The target is an ANTAR domain-containing protein from Intrasporangiaceae.

Target sequence: MATGEESLTETEAFILETLERLDKADTETENLKKALEHSRDIGAAVGVLMAFEKLTQDEAFELLRHASQDQNVKLYALAREVLDTGQLPAPSHGPD

Starting antibody Fv, numbered sequentially along each chain: VH: EVQLLESGGGLVQPGGSLRLSCAASGFNFKFYVMSWVRQAPGKGLEWVSAISPFSSGTYYADSVKGRFTISRDNSKNTLYLQMNSLRDEDTAVYYCAKGDYGSGSIIFFDWGQGTLVTVSS VL: DIQMTQSPSSLSASVGDRVTITCQASQDISNYLNWYQQRPGKAPKLLIFEASKLHTGVPSRFSGSGSGTDFTFTISSLQPEDIATYYCQQGGSQFWTFGQGTKLEIK

Here is the predicted structure of the unmutated complex.
């Protein structure tokens, strides 16, 4: 078994690699949490549109995606607005 | 560019029927509320009927309910208004109007040139 | 049923004048008020939606304000091409009622 100088150097390298993997895992966990929140908001917005517009799930999602593309707004941001107001915002046609 | 072109207007006797069409282009038709708005000669604007995206809901003014039927064919990008049991007070220019994505307020963003319906003995 | 009352019913003004038209709703309609221009023999054209938002391509001399029941439409400097009838319309509830219109003429 390695002891003394070589053991300390290999131990330091192992600790640094482990800390780097922990940092990457923390970053991935944070990204997954954000993605989960966005997915939940999109699903909830689809549900709101299904109820208020009497649409199927596919139709409501297609409508939300169309509005996102038409207004050049991120899908989750538009979903958030649907949740906050209960409706899709009108297309922007000038300064607001 | 949004374009709306109405057709099917004409002269008809009271009790008669007409079918109006509105050919739409320049936008993704199925995602928008479509409406008919009319204007009697020398008078103001009156909303007649609306149909939601994907044809999930239809709406009528009290004055036409039971006599008029709005429909759409999303494969042909065409809006229709079937008008039955026509009356003298239905004489008007009928405009096709493009609305918004559905729920919320009704806004008539784009209008066709209109088609004249005359109901006269 | 929501009634929409415009004032005045008709109006005559000179080129360059500031023109103001008012619209009153019989009930609170929040900001769900739209303004349309109809030139003689032409289809209506949306100018302003949601009380104050300019539709694409509409000149900046047109503006709108108000909320609740009292709304104002303004042309800051009247131009010859502004000869038209102007309509307000509430979009908040069925039957999405129009005002009776304001006919604008140039002196």
């Amino acid at each position: 078994m390695a002891t003394g100088e070589e053991s300390l150097t290999e131990t330091e390298a192992f600790i640094l690699e482990t800390l780097e993997r922990l940092d990457k895992a923390d970053t991935e966990t944070e990204n997954l949490k954000k993605a989960l929140e966005h997915s939940r908001d999109i699903g909830a917005a689809v549900g709101v549109l299904m109820a208020f517009e009497k649409l199927t799930q596919d139709e409501a999602f297609e409508l939300l995606r169309h509005a996102s593309q038409d207004q050049n707004v991120k899908l989750y941001a538009l979903a958030r607005e649907v949740l906050d107001t209960g409706q899709l915002p009108a297309p922007s046609h000038g300064p607001d | 560019e949004v374009q709306l072109l109405e057709s099917g207007g004409g002269l008809v006797q009271p009790g008669g029927s007409l079918r109006l069409s509105c050919a739409a282009s320049g936008f993704n038709f199925k995602f928008y509320v479509m409406s008919w708005v009319r204007q009697a000669p020398g008078k103001g604007l009156e909303w007649v009927s609306a149909i939601s995206p994907f044809s999930s809901g239809t709406y009528y003014a009290d004055s036409v309910k039971g006599r008029f039927t709005i429909s759409r064919d999303n494969s042909k990008n065409t809006l229709y208004l079937q008008m039955n049991s026509l009356r003298d007070e239905d004489t008007a220019v009928y405009y096709c109007a493009k609305g918004d994505y559905g729920s919320g307020s009704i806004i008539f963003f784009d209008w066709g040139q209109g088609t004249l319906v005359t109901v006269s003995s | 049923d929501i009634q929409m009352t415009q004032s005045p019913s008709s109006l005559s003004a000179s080129v360059g004048d500031r023109v103001t038209i008012t619209c009153q709703a019989s009930q609170d309609i929040s900001n769900y008020l739209n303004w349309y221009q109809q030139r003689p023999g032409k289809a209506p054209k949306l100018l302003i939606f949601e009380a104050s938002k300019l539709h694409t391509g509409v000149p900046s001399r047109f503006s709108g304000s108000g909320s609740g029941t009292d709304f104002t439409f303004t042309i800051s400097s009247l131009q010859p091409e502004d000869i038209a009838t102007y309509y307000c319309q509430q979009g908040g509830s069925q039957f999405w009622t129009f005002g009776q219109g304001t006919k604008l003429e140039i002196k």

All structures and binding effects described here are inferred by computation, and none has been observed experimentally.

## Step 1: CDR-H1 and CDR-H3

VH F31S, Y32L, D100V and S103L together have a strongly negative predicted effect. In the starting design, VH F31 rests against target E62, L63 and H66, and VH Y32 hydrogen-bonds to that same histidine. VH D100 contacts target A90, while VH S103 bonds to target E53 through both backbone and side chain. The variant cannot be placed reliably on the target. Losing two aromatic rings and a bonding hydroxyl is a plausible cause, although the substitutions cannot be judged separately. The starting design remains the current lead.

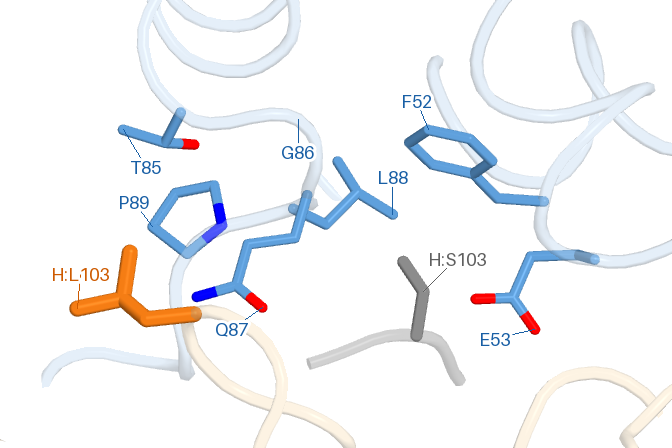
VH S103L near target F52, E53 and Q87, overlaid on the earlier pose, with the old side chain gray, the new one orange and target residues blue. Here and below, any dashes link polar atoms that lie close in one sampled model; some don't hold up in repeat predictions, and the text doesn't count them.

## Step 2: VH 102 and VL 53

The predicted effect of VH G102T with VL K53R is positive. In CDR-H3, threonine packs against target E53, which glycine only grazed. In CDR-L2, arginine just reaches target A90 and S92, where lysine had no stable contact. Hydrogen bonds also appear from VH Y32 to target D70 and from VH S52 to target E53, though VH Y101 loses its packing on target D70. The threonine may fill a small gap, but its share of the gain is not isolated. Both substitutions are carried forward.

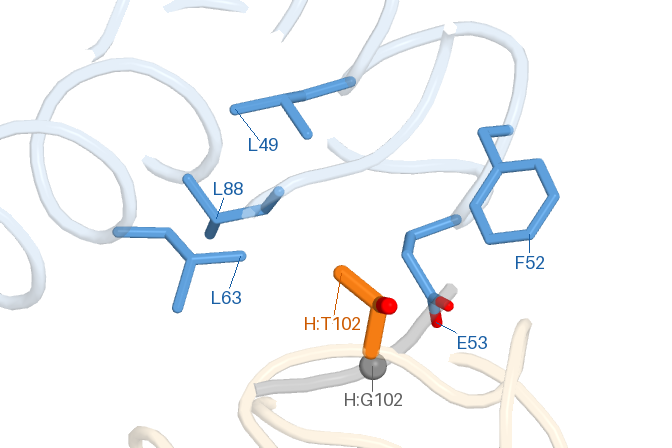
VH G102T with target L49, F52, E53, L63 and L88.

## Step 3: VH 54 and 102

Combining VH F54L and T102H gives a strongly negative predicted effect. VH F54, in CDR-H2, had lain against target L55 and E59, and VH T102 against target E53. No dependable pose emerges for the variant. Leucine may cover less surface than the ring, or histidine may be too bulky for the threonine's place. Neither is kept.

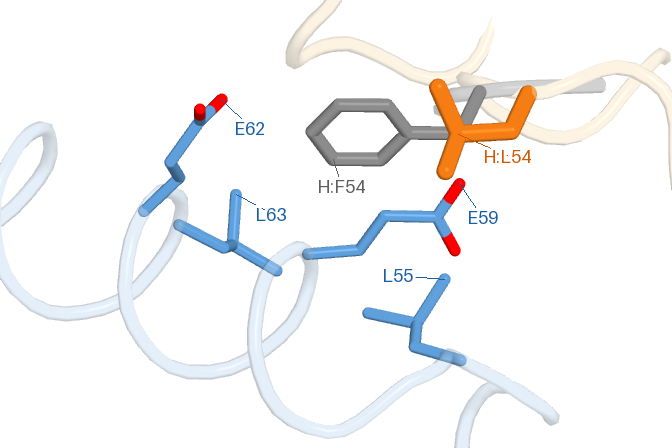
VH F54L near target L55, E59, E62 and L63, overlaid on the earlier pose.

## Step 4: VH 104

For VH G104L alone, the predicted effect is positive. Glycine in the current lead merely brushes target E53 and Q87, whereas leucine packs against target F52 and Q87, spanning a helix and a loop. Burying a nonpolar side chain beside the phenylalanine probably explains the gain. Nearby, VH T102 trades packing for a hydrogen bond to target E53, VH S52 loses its bond to that residue, and VH F54 gains contact with target E62. The variant becomes the current lead.

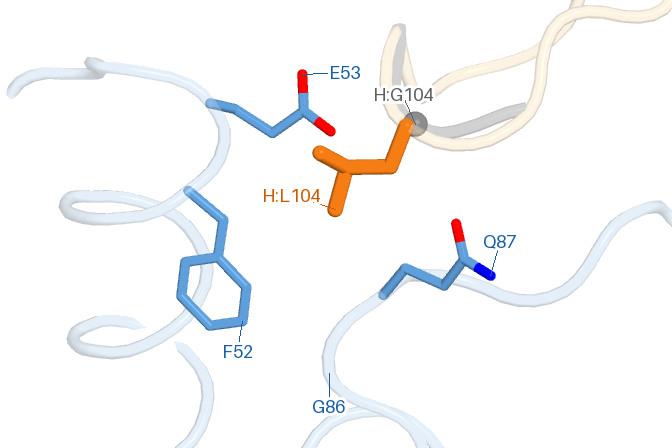
VH G104L with target F52, E53, G86 and Q87.

## Step 5: VH 32

VH Y32F has a negative predicted effect. The CDR-H1 tyrosine hydrogen-bonds to target H66 and D70 and packs on the histidine. Phenylalanine hardly reaches either, and VH Y101 also loses its packing on target H66. Since only a hydroxyl is removed, that group appears to hold the ring against this polar face of the helix. Tyrosine stays.

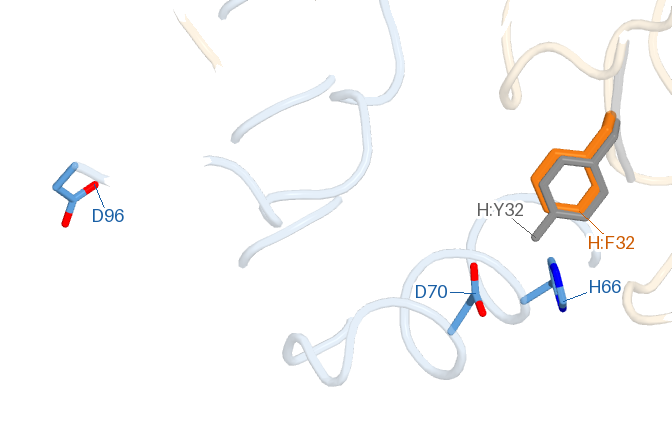
VH Y32F with target H66, D70 and D96.

## Step 6: VH 57 and 109

With VH G57L and F109Y, the predicted effect is positive. Leucine gives CDR-H2 new packing against target E53 and K54, presumably along their aliphatic stems, where glycine made no lasting contact. In CDR-H3, phenylalanine only skimmed target A90, but tyrosine packs on target P91 and hydrogen-bonds to its backbone. Framework residue VL F49 also gains contact with target S92. Either substitution could contribute, and both enter the current lead.

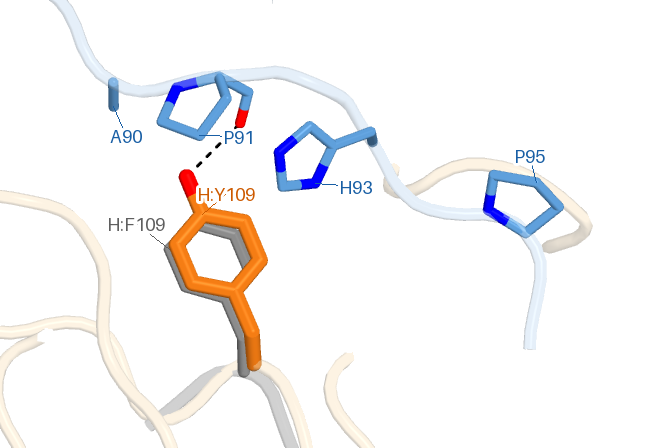
VH F109Y with target A90, P91, H93 and P95.

## Step 7: CDR-H2 and CDR-H3

The predicted effect is strongly negative when VH S52D, L104K, Y109N and D110A are combined. The model gives no trustworthy pose, so only the former contacts offer clues. Aspartate at VH 52 could repel nearby target E53, lysine at VH 104 introduces charge where leucine met target F52, and asparagine at VH 109 removes the ring from target P91. VH D110 had no regular partner on the target. The set is discarded.

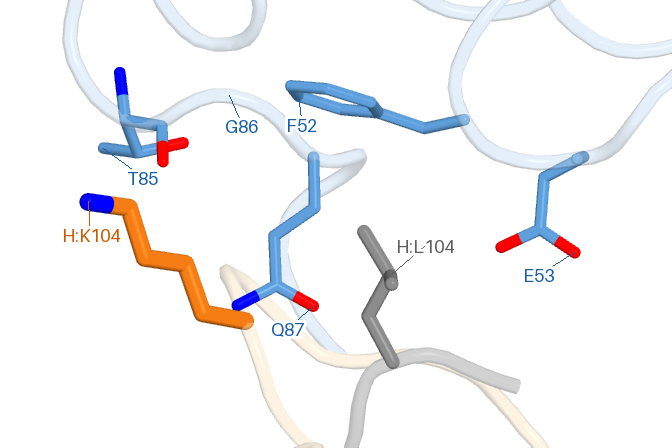
VH L104K near target F52, E53 and Q87, overlaid on the earlier pose.

## Step 8: VH 54

VH F54Y is neutral in its predicted effect. Tyrosine preserves the packing on target L55 and E59 and adds a hydrogen bond to target E62. Meanwhile VH T102 exchanges its bond to target E53 for packing on target E53 and L88. The new bond may only repay the cost of removing water from its partners. The current lead keeps phenylalanine.

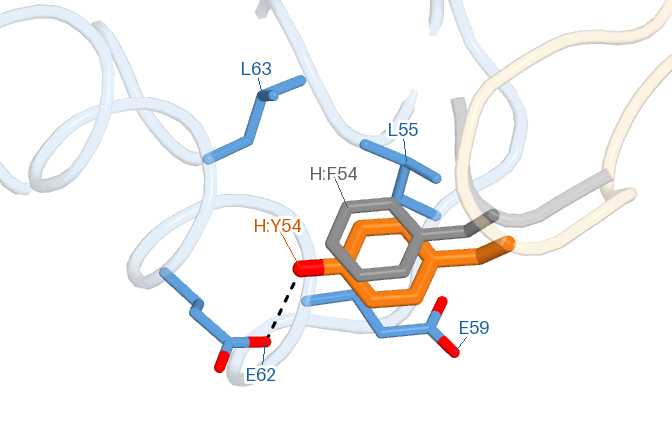
VH F54Y with target L55, E59, E62 and L63.

## Step 9: VH 28

VH N28H leaves predicted binding essentially unchanged. Histidine packs against target H66, which the CDR-H1 asparagine scarcely met. Elsewhere, VH T102 again swaps bonding for packing, VH Y109 loses its bond to target P91, and VL F49 leaves target S92. These shifts may cancel out, and the substitution is not adopted.

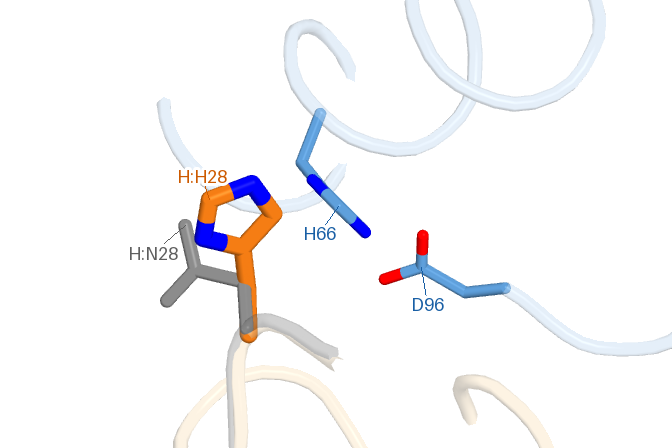
VH N28H with target H66 and D96.

## Step 10: VH 101 and VL 53

Pairing VH Y101H with VL R53Y produces a negative predicted effect. VH Y101 reaches across helical target residues L63, H66, A67 and D70 to loop residues L88 and P91, and hydrogen-bonds to the aspartate. The smaller histidine retains only target L63, A67 and L88. At VL 53, a bond to the backbone of target A90 gives way to packing on target H93, and VH Y109 loses its backbone bond too. The reduced reach at VH 101 is a likely, though unisolated, cause. Both substitutions are dropped.

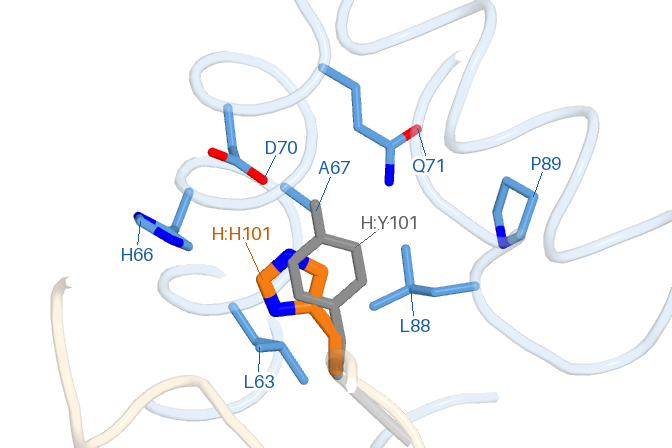
VH Y101H with target L63, H66, A67, D70 and L88.

## Step 11: VH 103

The predicted effect of VH S103T is neutral. Threonine keeps both the backbone and side-chain hydrogen bonds to target E53, and VL H55 picks up contact with target H93. Either small hydroxyl residue seems to serve here. The current lead retains serine.

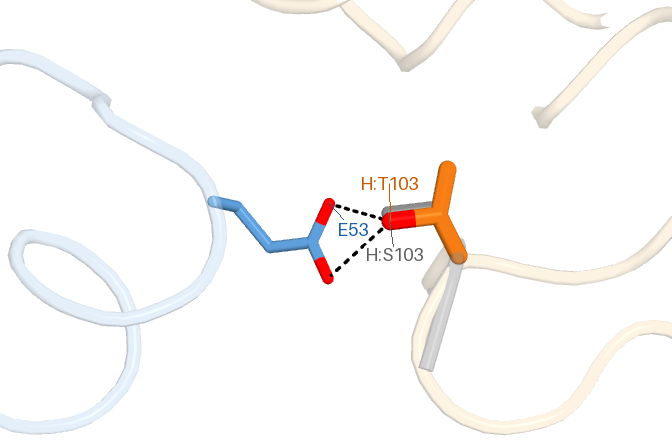
VH S103T with target E53.

## Step 12: CDR-H3

Together, VH Y101H, S105R, Y109K and D110E have a strongly negative predicted effect. Histidine at VH 101 again gives up target H66, D70 and P91. Lysine at VH 109 lies only loosely near target A90 and P91, and VH 110 still lacks a stable contact. Arginine at VH 105 improves on serine's faint contact, packing on target Q87 and bonding to the backbone of target L88, but this apparently cannot offset the loss of two tyrosines. None is retained.

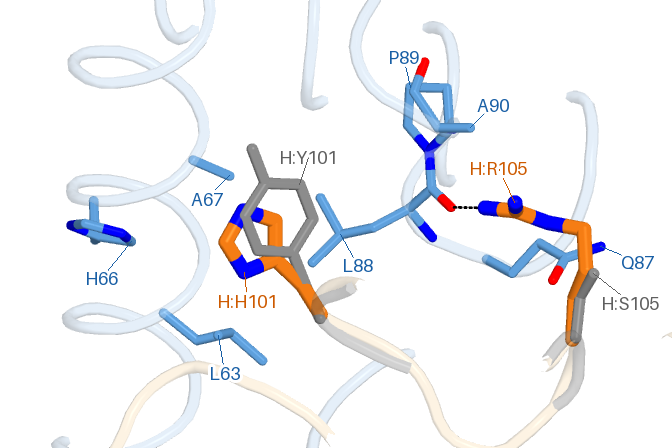
VH Y101H and S105R with target L63, H66, A67, Q87 and L88.

## Step 13: The VH loops and VL framework

For VH N28Y, P53T and T102E with VL F49L, the predicted effect is strongly negative. The pose becomes too uncertain to assign contacts. Glutamate at VH 102 replaces a hydrogen-bond partner of target E53 with a like charge, and leucine at VL 49 removes a ring from target A90 and S92. VH N28 and P53 had only marginal contacts, although the proline may help shape CDR-H2. The current lead is unchanged.

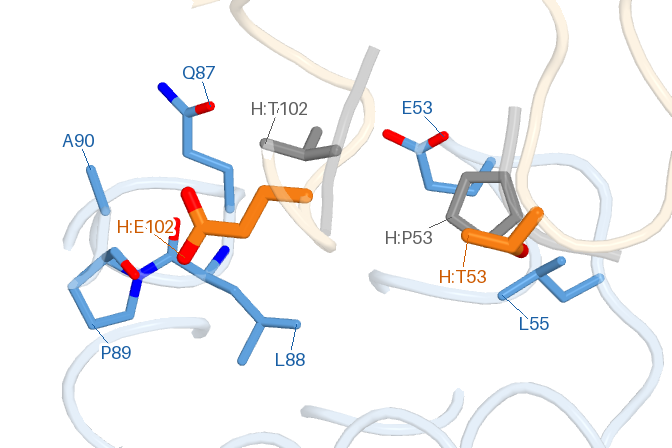
VH T102E and P53T near target E53, L55 and L88, overlaid on the earlier pose.

## Step 14: CDR-H2, CDR-H3 and VL framework

VH S52Y, S56T and Y101H, made with VL F49Y, are strongly negative in predicted effect. Once more there is no reliable pose. Tyrosine at VH 52 may crowd target E53, and threonine at VH 56 may disturb the serine's bond to that residue's backbone and its packing on target K54. The broad contacts of VH Y101 and the loop packing of VL F49 are also at stake. No single cause can be identified, and all four are rejected.

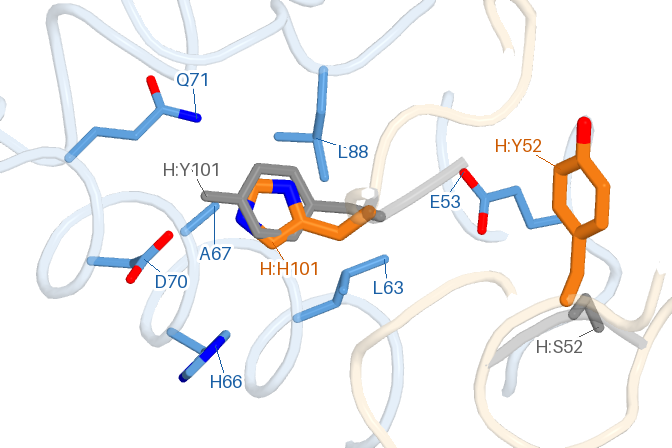
VH Y101H and S52Y with target E53, L63, H66, D70 and L88.

## Step 15: VH 57

VH L57Q makes no appreciable difference to predicted binding. Glutamine still packs on target K54 but loses target E53. This position therefore seems not to require a hydrophobic side chain, and its contact with the glutamate appears dispensable. Leucine is retained.

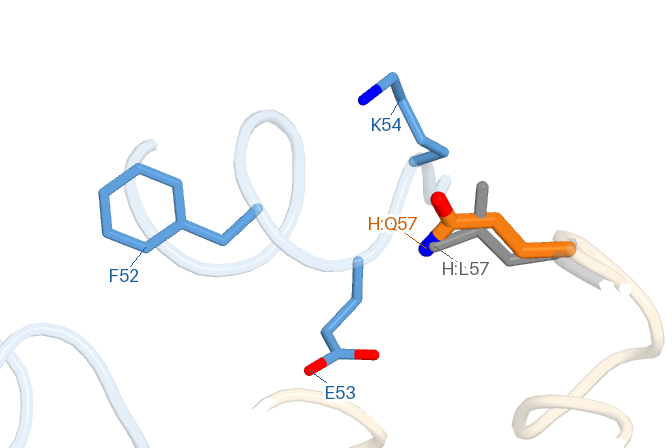
VH L57Q with target F52, E53 and K54.

## Step 16: Revisiting starting residues

Reverting VH L57G, T102G and L104G along with VL R53K has a strongly negative predicted effect. The glycines give up packing on target F52, K54 and Q87 and a bond to target E53, while VL 53 loses its bond to target A90. VH Y32 also loses its bond to target D70. New contacts from VH S103 to target Q87 and L88 evidently do not compensate. The result supports the four earlier substitutions as a group, and they remain.

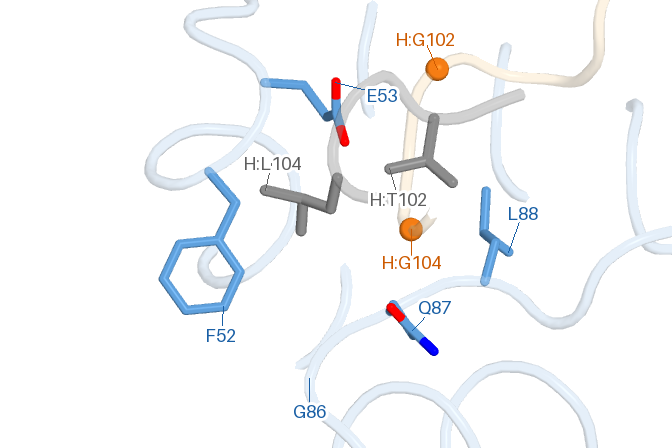
VH L104G and T102G with target F52, E53, G86, Q87 and L88.

## Step 17: VH 55, 100, 103 and 105

The predicted effect of VH S55G, D100N, S103T and S105N is positive. VH T103 keeps both bonds to target E53 and adds packing, and VH T102 moves from bonding to packing on the same residue. VH 100 shifts from target P91 to A90, VH N105 lightly contacts target Q87 and A90, and VH 55 has no steady partner before or after. These modest changes do not clearly explain the gain, especially as VH S103T alone was neutral. Removing the charge at VH 100 may help against an acidic target. All four join the current lead.

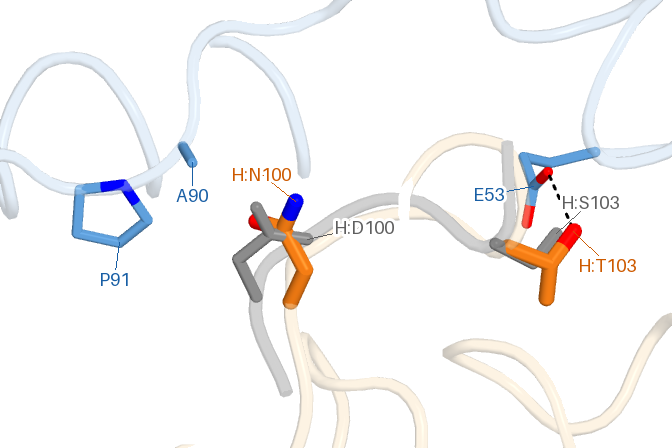
VH S103T and D100N with target E53, A90 and P91.

## Step 18: VL 53

VL R53T has a neutral predicted effect. Arginine now only brushes target A90, P91 and S92, and threonine makes no persistent contact. The long, charged side chain thus seems to contribute little in this context. The current lead keeps arginine.

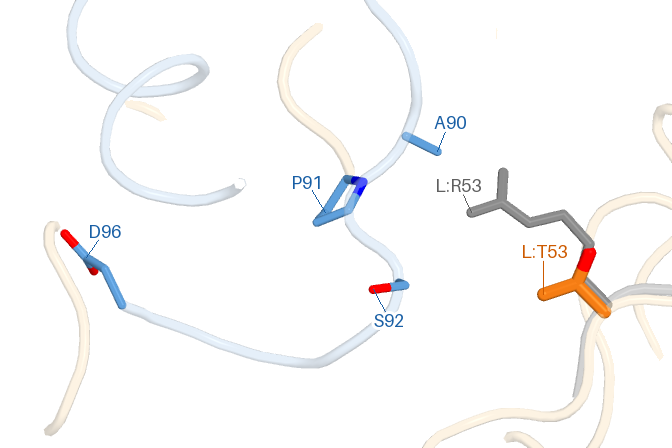
VL R53T with target A90, P91, S92 and D96.

## What the target favors

The best design overall comes from step 17. It has a confidently modelled interface and is predicted to bind far better than the starting design.

Final sequence: VH: EVQLLESGGGLVQPGGSLRLSCAASGFNFKFYVMSWVRQAPGKGLEWVSAISPFGSLTYYADSVKGRFTISRDNSKNTLYLQMNSLRDEDTAVYYCAKGNYTTLNIIFYDWGQGTLVTVSS VL: DIQMTQSPSSLSASVGDRVTITCQASQDISNYLNWYQQRPGKAPKLLIFEASRLHTGVPSRFSGSGSGTDFTFTISSLQPEDIATYYCQQGGSQFWTFGQGTKLEIK

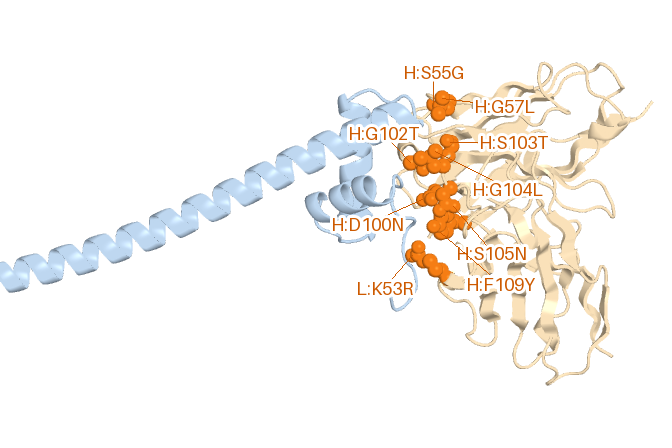
The final complex, with the target pale blue, the binder pale orange and side chains that differ from the start shown as orange spheres.

The predictions favor aromatic side chains along the target helix from E59 to D70. VH F31 covers target E62, L63 and H66, beside a salt bridge from VH K30 to target E62, and VH 54 accepts phenylalanine or tyrosine. Tyrosine is preferred at VH 32, for its hydroxyl, and probably at VH 101, where it links the helix to target L88 and P91.

Around target F52 and E53, the models favor threonine at VH 102, serine or threonine at VH 103, and leucine at VH 104. VH S56 bonds to the backbone of target E53, and VH 57 can meet target K54 with leucine or glutamine. The target loop from A90 to H93 is held by the rings of VH Y109 and VL F49 and a hydrogen bond from VL T56.

The predictions argue against removing the VH Y32 hydroxyl. Less directly, since the evidence comes from combined substitutions, they disfavor shrinking the interface aromatics, returning VH 102 and 104 to glycine, placing lysine at VH 104 or 109, and bringing acidic or bulky side chains to VH 52 or 102, beside target E53.